# Mutating a helical minibinder against an archaeal DUF6998 protein

The binder covered a mostly helical surface of the DUF6998 domain-containing protein from an Altiarchaeales archaeon. The target's long N-terminal helix and a neighbouring helix formed a hydrophobic strip, edged with polar and charged side chains and bordered at one end by loops. The 70-residue minibinder laid its second helix along this strip.

Target sequence: MESKQSIQKTFNEAQKQIKKLWKIQNKLSKLTTEKGDPYNRSLRILPDFVEAYACDRFNLKLSKNRNEPGYDCIDDDNKKYQIKYTVLKSKNGKERFSSYINNLKLDKFDYLIIVILNEKYEIKEVYKIPSNDLRNKKLYKFLSKDETTFKIGQAIEELRSSEYKVKR

Starting binder: MTADEREARRLRRQVEEREREYEAALAAGGDEGAVERLLEEMDRLLVALIRVTIHRFRALYRALRERARQ

Predicted complex (target, then binder):
Amino acid sequence: MESKQSIQKTFNEAQKQIKKLWKIQNKLSKLTTEKGDPYNRSLRILPDFVEAYACDRFNLKLSKNRNEPGYDCIDDDNKKYQIKYTVLKSKNGKERFSSYINNLKLDKFDYLIIVILNEKYEIKEVYKIPSNDLRNKKLYKFLSKDETTFKIGQAIEELRSSEYKVKR
Amino acid sequence: MTADEREARRLRRQVEEREREYEAALAAGGDEGAVERLLEEMDRLLVALIRVTIHRFRALYRALRERARQ
């Protein structure tokens, strides 16, 4: 019944719709001078989109129990995954993106998936990091003292040459 | 055709209708109130459409995983 092509088509539809939404939000922001407009509510769908991508890419299923915070998905071996994203912006030909991945609870997951999107919401880079490697390996220097924040902006060059980069 | 596919088609048509009305409002002088209301409606419709599309993706993915396990 369902094919891999049908899944990819539906995923591509979501990407196109998100790009159109971003354009609408830009037009709305040009019409208003107020800060804190609820236009940013629409960005709440980016976690859902990225989560759907990770489910396909890593063969995960969504956790049915939303009472247990700290992870989003599990694999067939019951390993727990937290999914985070950031947007890579370009200014004057140079890469710019958020310096931080926030709200981590390292005791609650086995793997962190970081998805890097460009400004058009295309997926550019993906990283899979064991939670223990955030604490114990060369990545520890990029964790905040309370271990809730990962300094992706400082870590990115090391990640790009690391075993954590998910190949295409 | 599934219920999600019907809902996605309905929302897509509504977005397209609002886009045409938006273009017409711009051509007619671009009354800022009318333009803003149309953009807000398109924002709301696109959010709903994206949610349905993600729900369809998840359903298709689950069905594929179920077959692969058998």
């Amino acid at each position: 019944m369902e094919s891999k092509q049908s899944i990819q088509k539906t995923f591509n539809e979501a990407q196109k719709q998100i790009k159109k939404l971003w354009k609408i939000q830009n037009k709305l922001s040009k019409l208003t001078t107020e800060k804190g407009d609820p236009y940013n509510r629409s960005l709440r769908i980016l976690p859902d989109f990225v989560e759907a991508y990770a489910c396909d890419r890593f063969n995960l299923k969504l956790s049915k129990n939303r009472n247990e915070p700290g992870y989003d998905c599990i694999d067939d071996d019951n390993k727990k995954y937290q999914i985070k994203y950031t947007v890579l912006k370009s200014k004057n030909g140079k890469e710019r993106f958020s310096s931080y991945i926030n709200n981590l609870k390292l005791d609650k997951f086995d793997y962190l998936i970081i998805v890097i999107l460009n400004e058009k919401y295309e997926i550019k880079e993906v990283y899979k990091i064991p939670s223990n490697d955030l604490r114990n390996k060369k990545l520890y220097k990029f964790l905040s003292k309370d271990e809730t924040t990962f300094k992706i902006g400082q870590a990115i060059e090391e990640l790009r040459s690391s075993e954590y980069k998910v190949k295409r | 055709m599934t219920a999600d596919e019907r809902e996605a088609r309905r929302l897509r048509r509504q977005v397209e209708e609002r886009e045409r009305e938006y273009e017409a409002a711009l051509a007619a002088g671009g009354d800022e109130g009318a333009v803003e209301r149309l953009l807000e409606e398109m924002d709301r419709l696109l959010v709903a459409l994206i949610r349905v599309t993600i729900h369809r993706f998840r359903a298709l993915y689950r069905a594929l995983r179920e077959r692969a396990r058998q």

Every structure and binding outcome here was computed, and nothing was measured. A script chose the mutations, and each candidate was made from and compared with the incumbent, the best design so far.

## L39Y

L39Y, early in the binder's second helix, was predicted to bind far worse. The leucine had rested against target I24, K27 and L28, and with tyrosine the binder could not be placed reliably. The larger, rigid ring may not have fitted that patch. The starting design remained the incumbent.

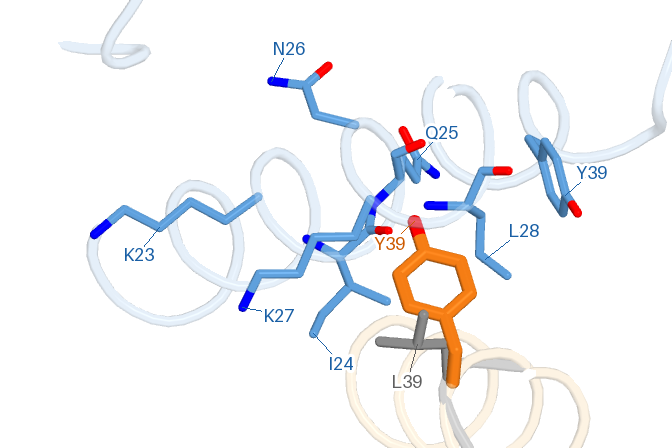
L39Y is overlaid on the earlier pose near target I24, K27 and L28, with the old side chain gray, the new one orange and target residues blue. In every panel, a dashed line is a polar contact in that particular model; only those that persist from model to model count as bonds in the text.

## E19T/F57N

The E19T/F57N candidate underperformed badly in silico and was dropped. Binder E19, in the first helix, had formed a salt bridge with target K20, while F57 had sat among target I7, F11 and A52. No reliable binding mode emerged. A small amide seems a poor match for that hydrophobic pocket, but the two effects were not separated.

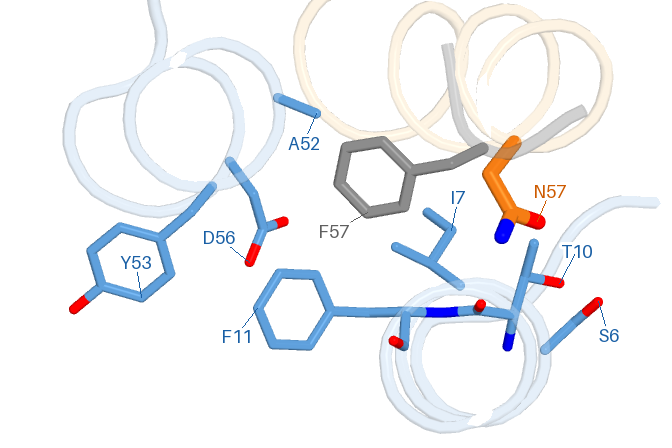
F57N is overlaid on the earlier pose among target I7, F11 and A52.

## L39R/R51K

L39R/R51K was predicted to destabilize the complex severely and was discarded. Binder R51 had only grazed target I45, whereas L39 had covered target I24, K27 and L28. The binder's placement again became uncertain. A positive charge beside target K27 could be responsible, although R51K may have contributed.

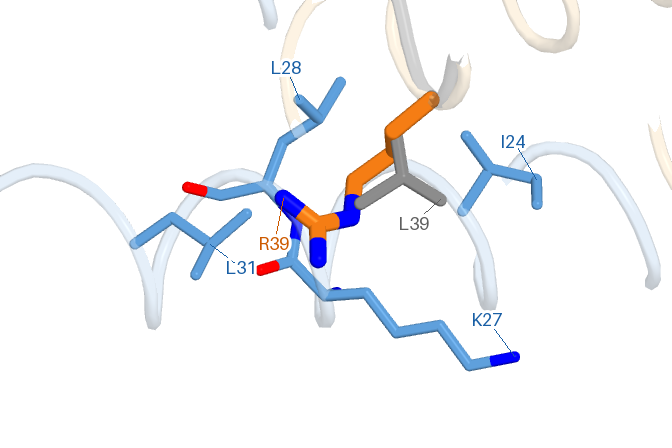
L39R is overlaid on the earlier pose beside target I24, K27, L28 and L31.

## R69Q

R69Q, near the binder's C-terminus, left predicted binding about the same and was not kept. The arginine had lain close to the similarly charged target K61, and the glutamine merely brushed target D76. Any repulsion at this edge apparently cost little.

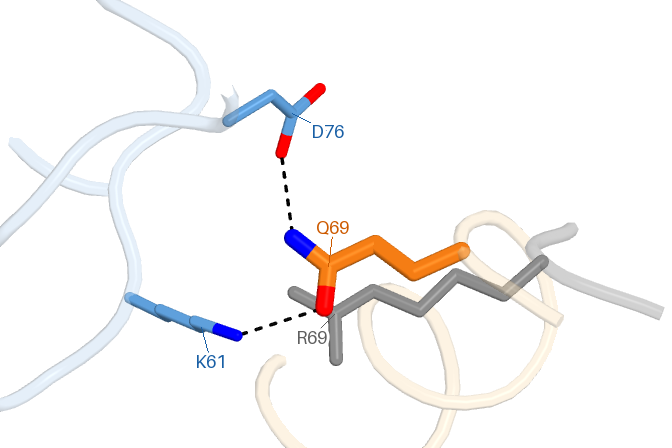
R69Q is shown with target K61 and D76.

## L46M/R67M

No real change in affinity was expected from L46M/R67M. Binder M46 preserved leucine's contacts with target K20 and L21 and reached Q17, while M67 gave up arginine's hydrogen bond to the backbone of target E2. Among other shifts, binder R12 gained a salt bridge to target E13, and binder Y61 lost its hydrogen bond to target N59. Gains and losses may have cancelled, and the starting design stayed.

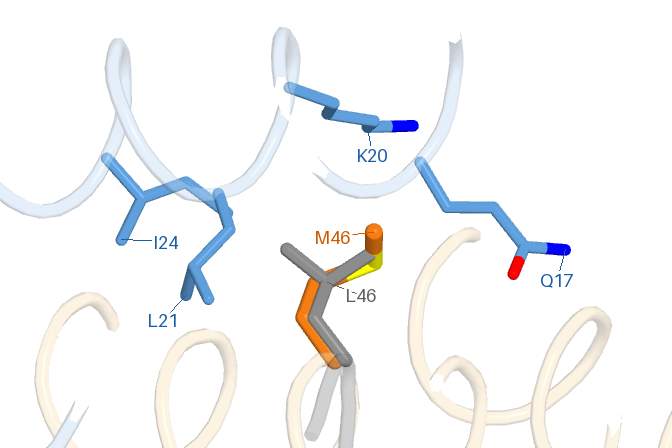
L46M is shown against target Q17, K20, L21 and I24.

## R58H

R58H outperformed the starting design in silico and became the incumbent. This second-helix arginine had formed salt bridges with target D48 and E51 and touched L62. Histidine gave up both bridges and settled against target A52, C55 and L62. Elsewhere, binder R51 and T53 gained contact with target I45 and T10, respectively, while binder Y61 lost its packing against target C55. A compact ring on this largely nonpolar patch seemed worth more than ion pairs, which must compete with water.

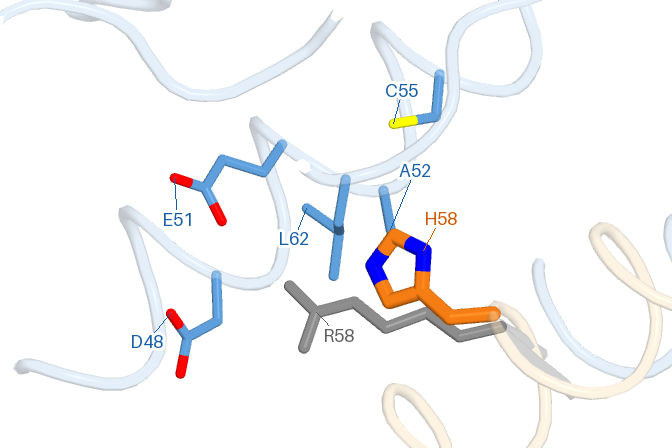
R58H is shown with target D48, E51, A52, C55 and L62.

## A63H

The A63H candidate was predicted to bind about as well as the incumbent and was set aside. Binder A63, late in the second helix, had touched target E2, but histidine found no consistent partner. That contact with the tip of the target appeared dispensable.

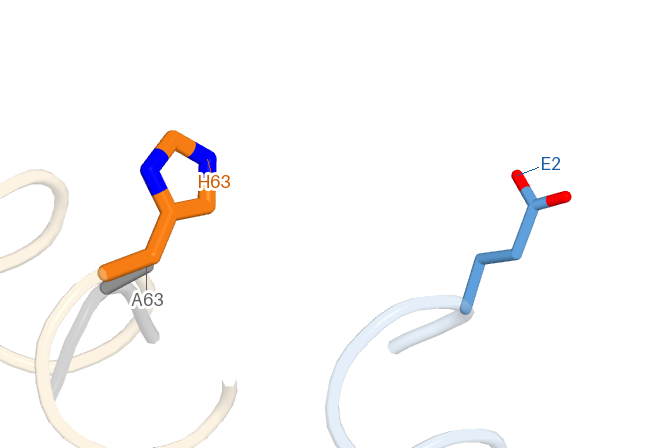
A63H is shown near target E2.

## E40R/L64F

E40R/L64F was expected to enhance affinity, and both mutations were carried forward. In the incumbent, binder E40 had hydrogen-bonded to target Y39. Arginine instead leaned on target L28, and binder D43 took up a hydrogen bond to that tyrosine. Toward the other end of the helix, F64 retained leucine's contacts with target K4 and I7 and added S3. The broader ring plausibly covered the start of the target helix more fully, but neither mutation was tested alone.

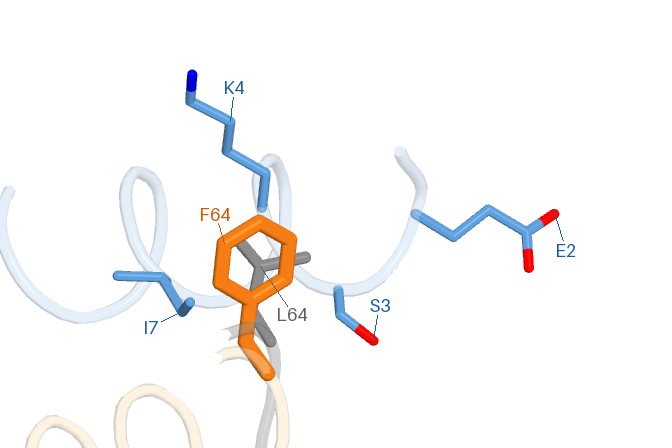
L64F is shown against target E2, S3, K4 and I7.

## R12Q

R12Q, in the binder's first helix, was essentially neutral in silico and was not retained. Arginine had made only glancing contact with target E13, and glutamine made none that persisted, so there was probably little to lose.

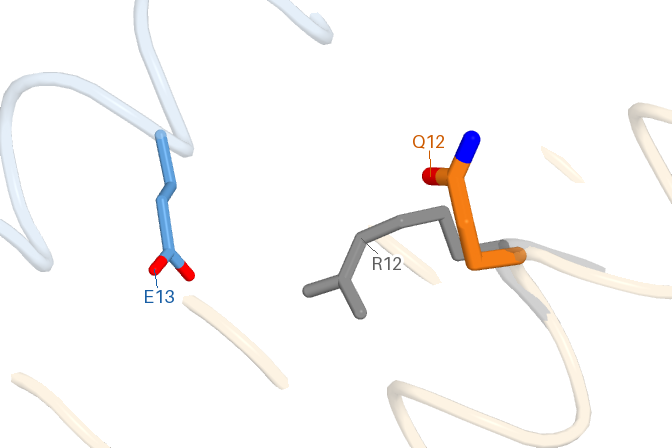
R12Q is shown near target E13.

## Y61K

Y61K was predicted to stabilize the complex, giving a new incumbent. The binder's tyrosine had contacted target I7, L60 and K61, with hydrogen bonds to N59 and the backbones of C55 and L60. Lysine kept the bonds to target N59 and the C55 backbone and lay along C55, N59 and L60. Binder I54 also gained contact with target A52. A flexible chain ending in an amine may suit the place where this target helix turns into a loop, since helix ends often expose backbone carbonyls.

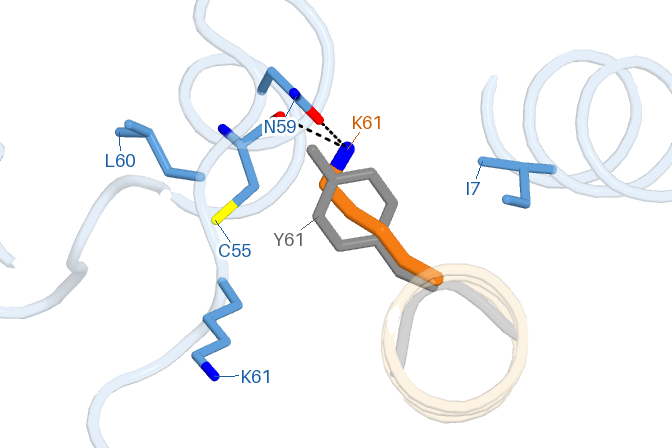
Binder Y61K is shown with target I7, C55, N59, L60 and K61.

## L49E/H58R

L49E/H58R was expected to reduce affinity and was rejected. Midway along the helix, binder E49 maintained leucine's contact with target Q17 and added a hydrogen bond to it. R58 recovered a salt bridge to target E51 but lost C55. Nearby, binder I54 lost target A52, binder F57 lost target C55, and binder K61 lost its bond to that cysteine's backbone. This loosening fitted the earlier preference for histidine, though a cost from L49E could not be excluded.

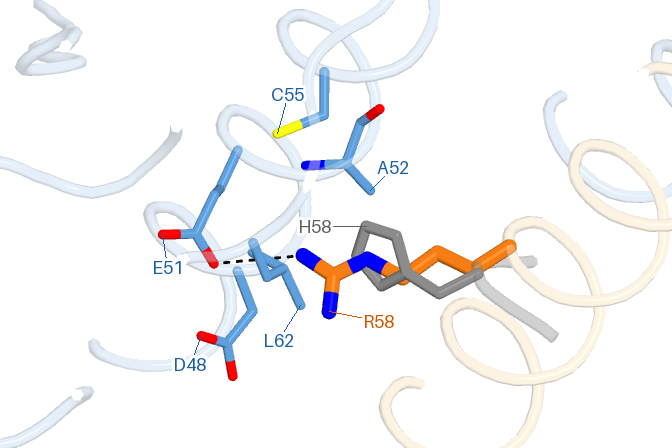
H58R is shown among target D48, E51, A52, C55 and L62.

## E19Q

With E19Q, predicted affinity hardly moved, and the incumbent stood. The binder's first helix lost its salt bridge to target K20, and glutamine formed no lasting replacement. The bridge therefore seemed unimportant, which pointed toward F57N in the earlier E19T/F57N result, although threonine itself was never tested alone.

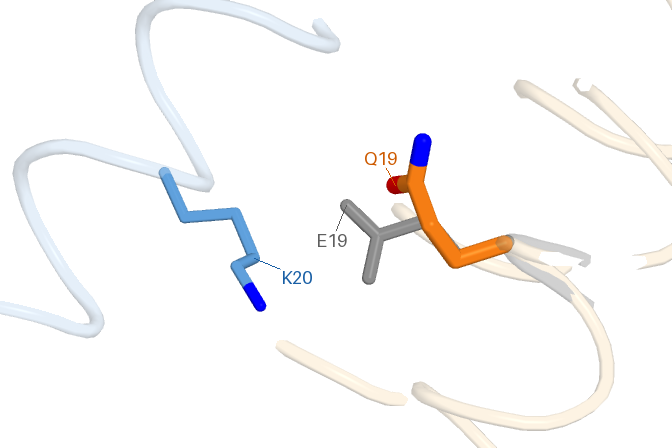
E19Q is shown beside target K20.

## H58R/F64I

The H58R/F64I candidate underperformed in silico, and neither mutation was kept. Binder R58 again paired with target E51, this time losing both C55 and L62, and binder I54, F57 and K61 shed the same contacts as with L49E/H58R. Binder I64 held target S3 and I7 but no longer reached K4. The recurring pattern suggested that arginine unsettled its neighbours, but the smaller, β-branched isoleucine may also have hurt.

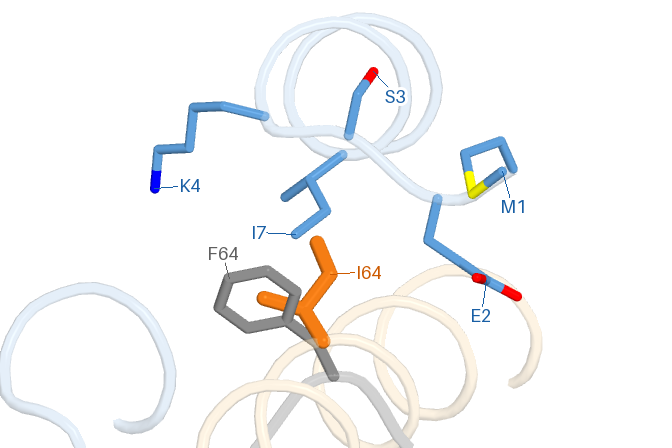
F64I is shown with target S3, K4 and I7.

## F57S/F64Y

F57S/F64Y was predicted to bind worse, leaving the incumbent in place. Binder F57 had spanned target I7, F11, A52, C55 and D56, whereas serine only skimmed T10. Binder T53 lost target T10, and binder K61 lost its bond to the target C55 backbone. Y64 preserved the contacts with target S3, K4 and I7, so the vacated pocket looked the likelier cause.

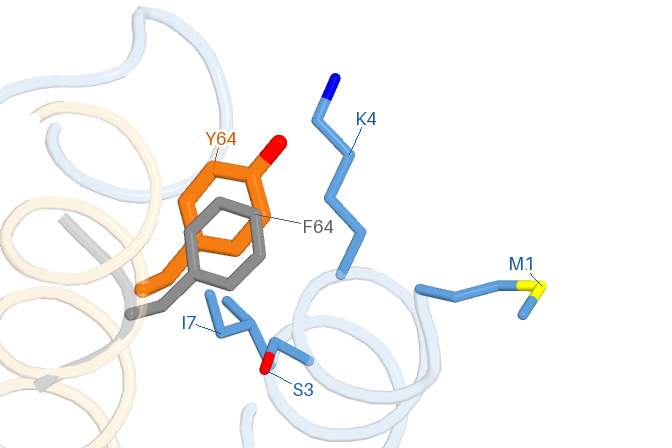
F64Y, from the double mutant, is shown with target S3, K4 and I7.

## F64Y

On its own, F64Y roughly matched the incumbent in silico and was not adopted. Tyrosine covered target S3, K4 and I7 as phenylalanine had, and also reached E2. Since the hydroxyl was tolerated, the preceding loss could reasonably be assigned to F57S.

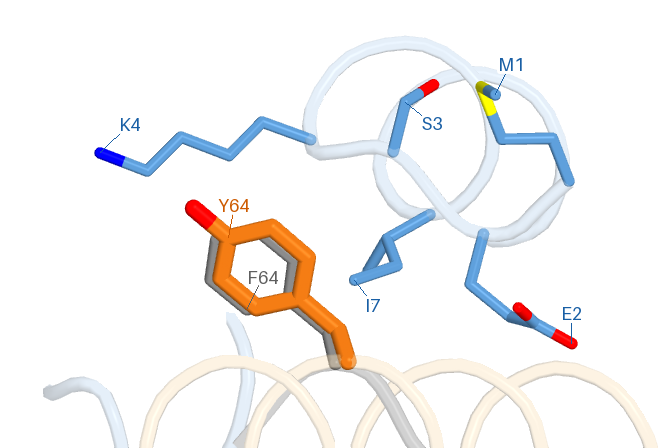
F64Y is shown against target E2, S3, K4 and I7.

## R40Y

R40Y was predicted neither to stabilize nor to destabilize the complex appreciably, so arginine stayed. Tyrosine kept the contact with target L28 and added target Y39, while binder R12 gained a salt bridge to target E13. The contacts alone did not explain why these additions brought no benefit.

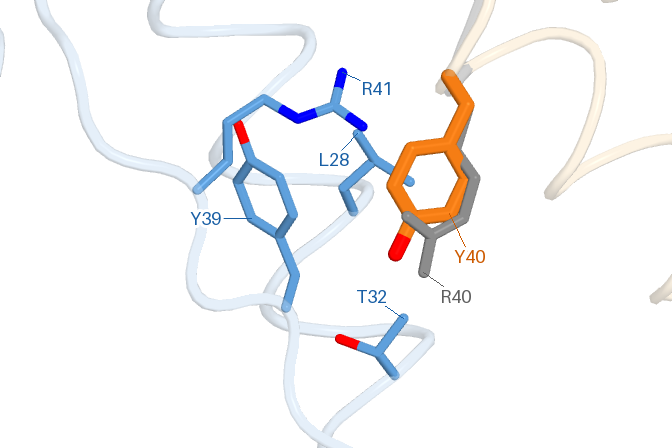
R40Y is shown with target L28, T32, Y39 and R41.

## E40R/R58H/Y61K/L64F together

The best design overall carried E40R/R58H/Y61K/L64F, all in the second helix. It was predicted to bind far better than the starting design, with a confidently modelled interface.

Final binder: MTADEREARRLRRQVEEREREYEAALAAGGDEGAVERLLREMDRLLVALIRVTIHRFHALKRAFRERARQ

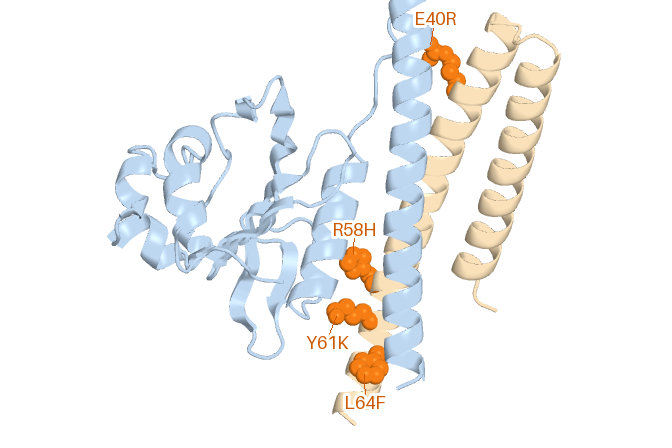
The whole complex is shown with the target pale blue, the binder pale orange and the side chains of E40R/R58H/Y61K/L64F as orange spheres.

## What the predictions favored

The predictions favored a long helix with a hydrophobic face matched to the target's strip. Binder F57 supplied a large aromatic anchor among target I7, F11 and A52, and L39 an aliphatic one against target I24 and L28. Between them, binder L46, I50, T53 and I54 continued the packing and D43 supplied hydrogen bonds, though of these only L46 was varied.

Around target C55, the models preferred a compact histidine to arginine at binder position 58, and a flexible, hydrogen-bonding lysine to tyrosine at 61. Phenylalanine and tyrosine served about equally at 64, as did arginine and tyrosine at 40, with the benefit at those two positions seen only jointly.

The predictions argued against small polar residues at binder position 57, tyrosine or probably arginine at 39, and a return to arginine at 58. The changes tried singly at peripheral positions 12, 19, 63 and 69 made little difference. On this surface, close fit appeared to matter more than additional salt bridges.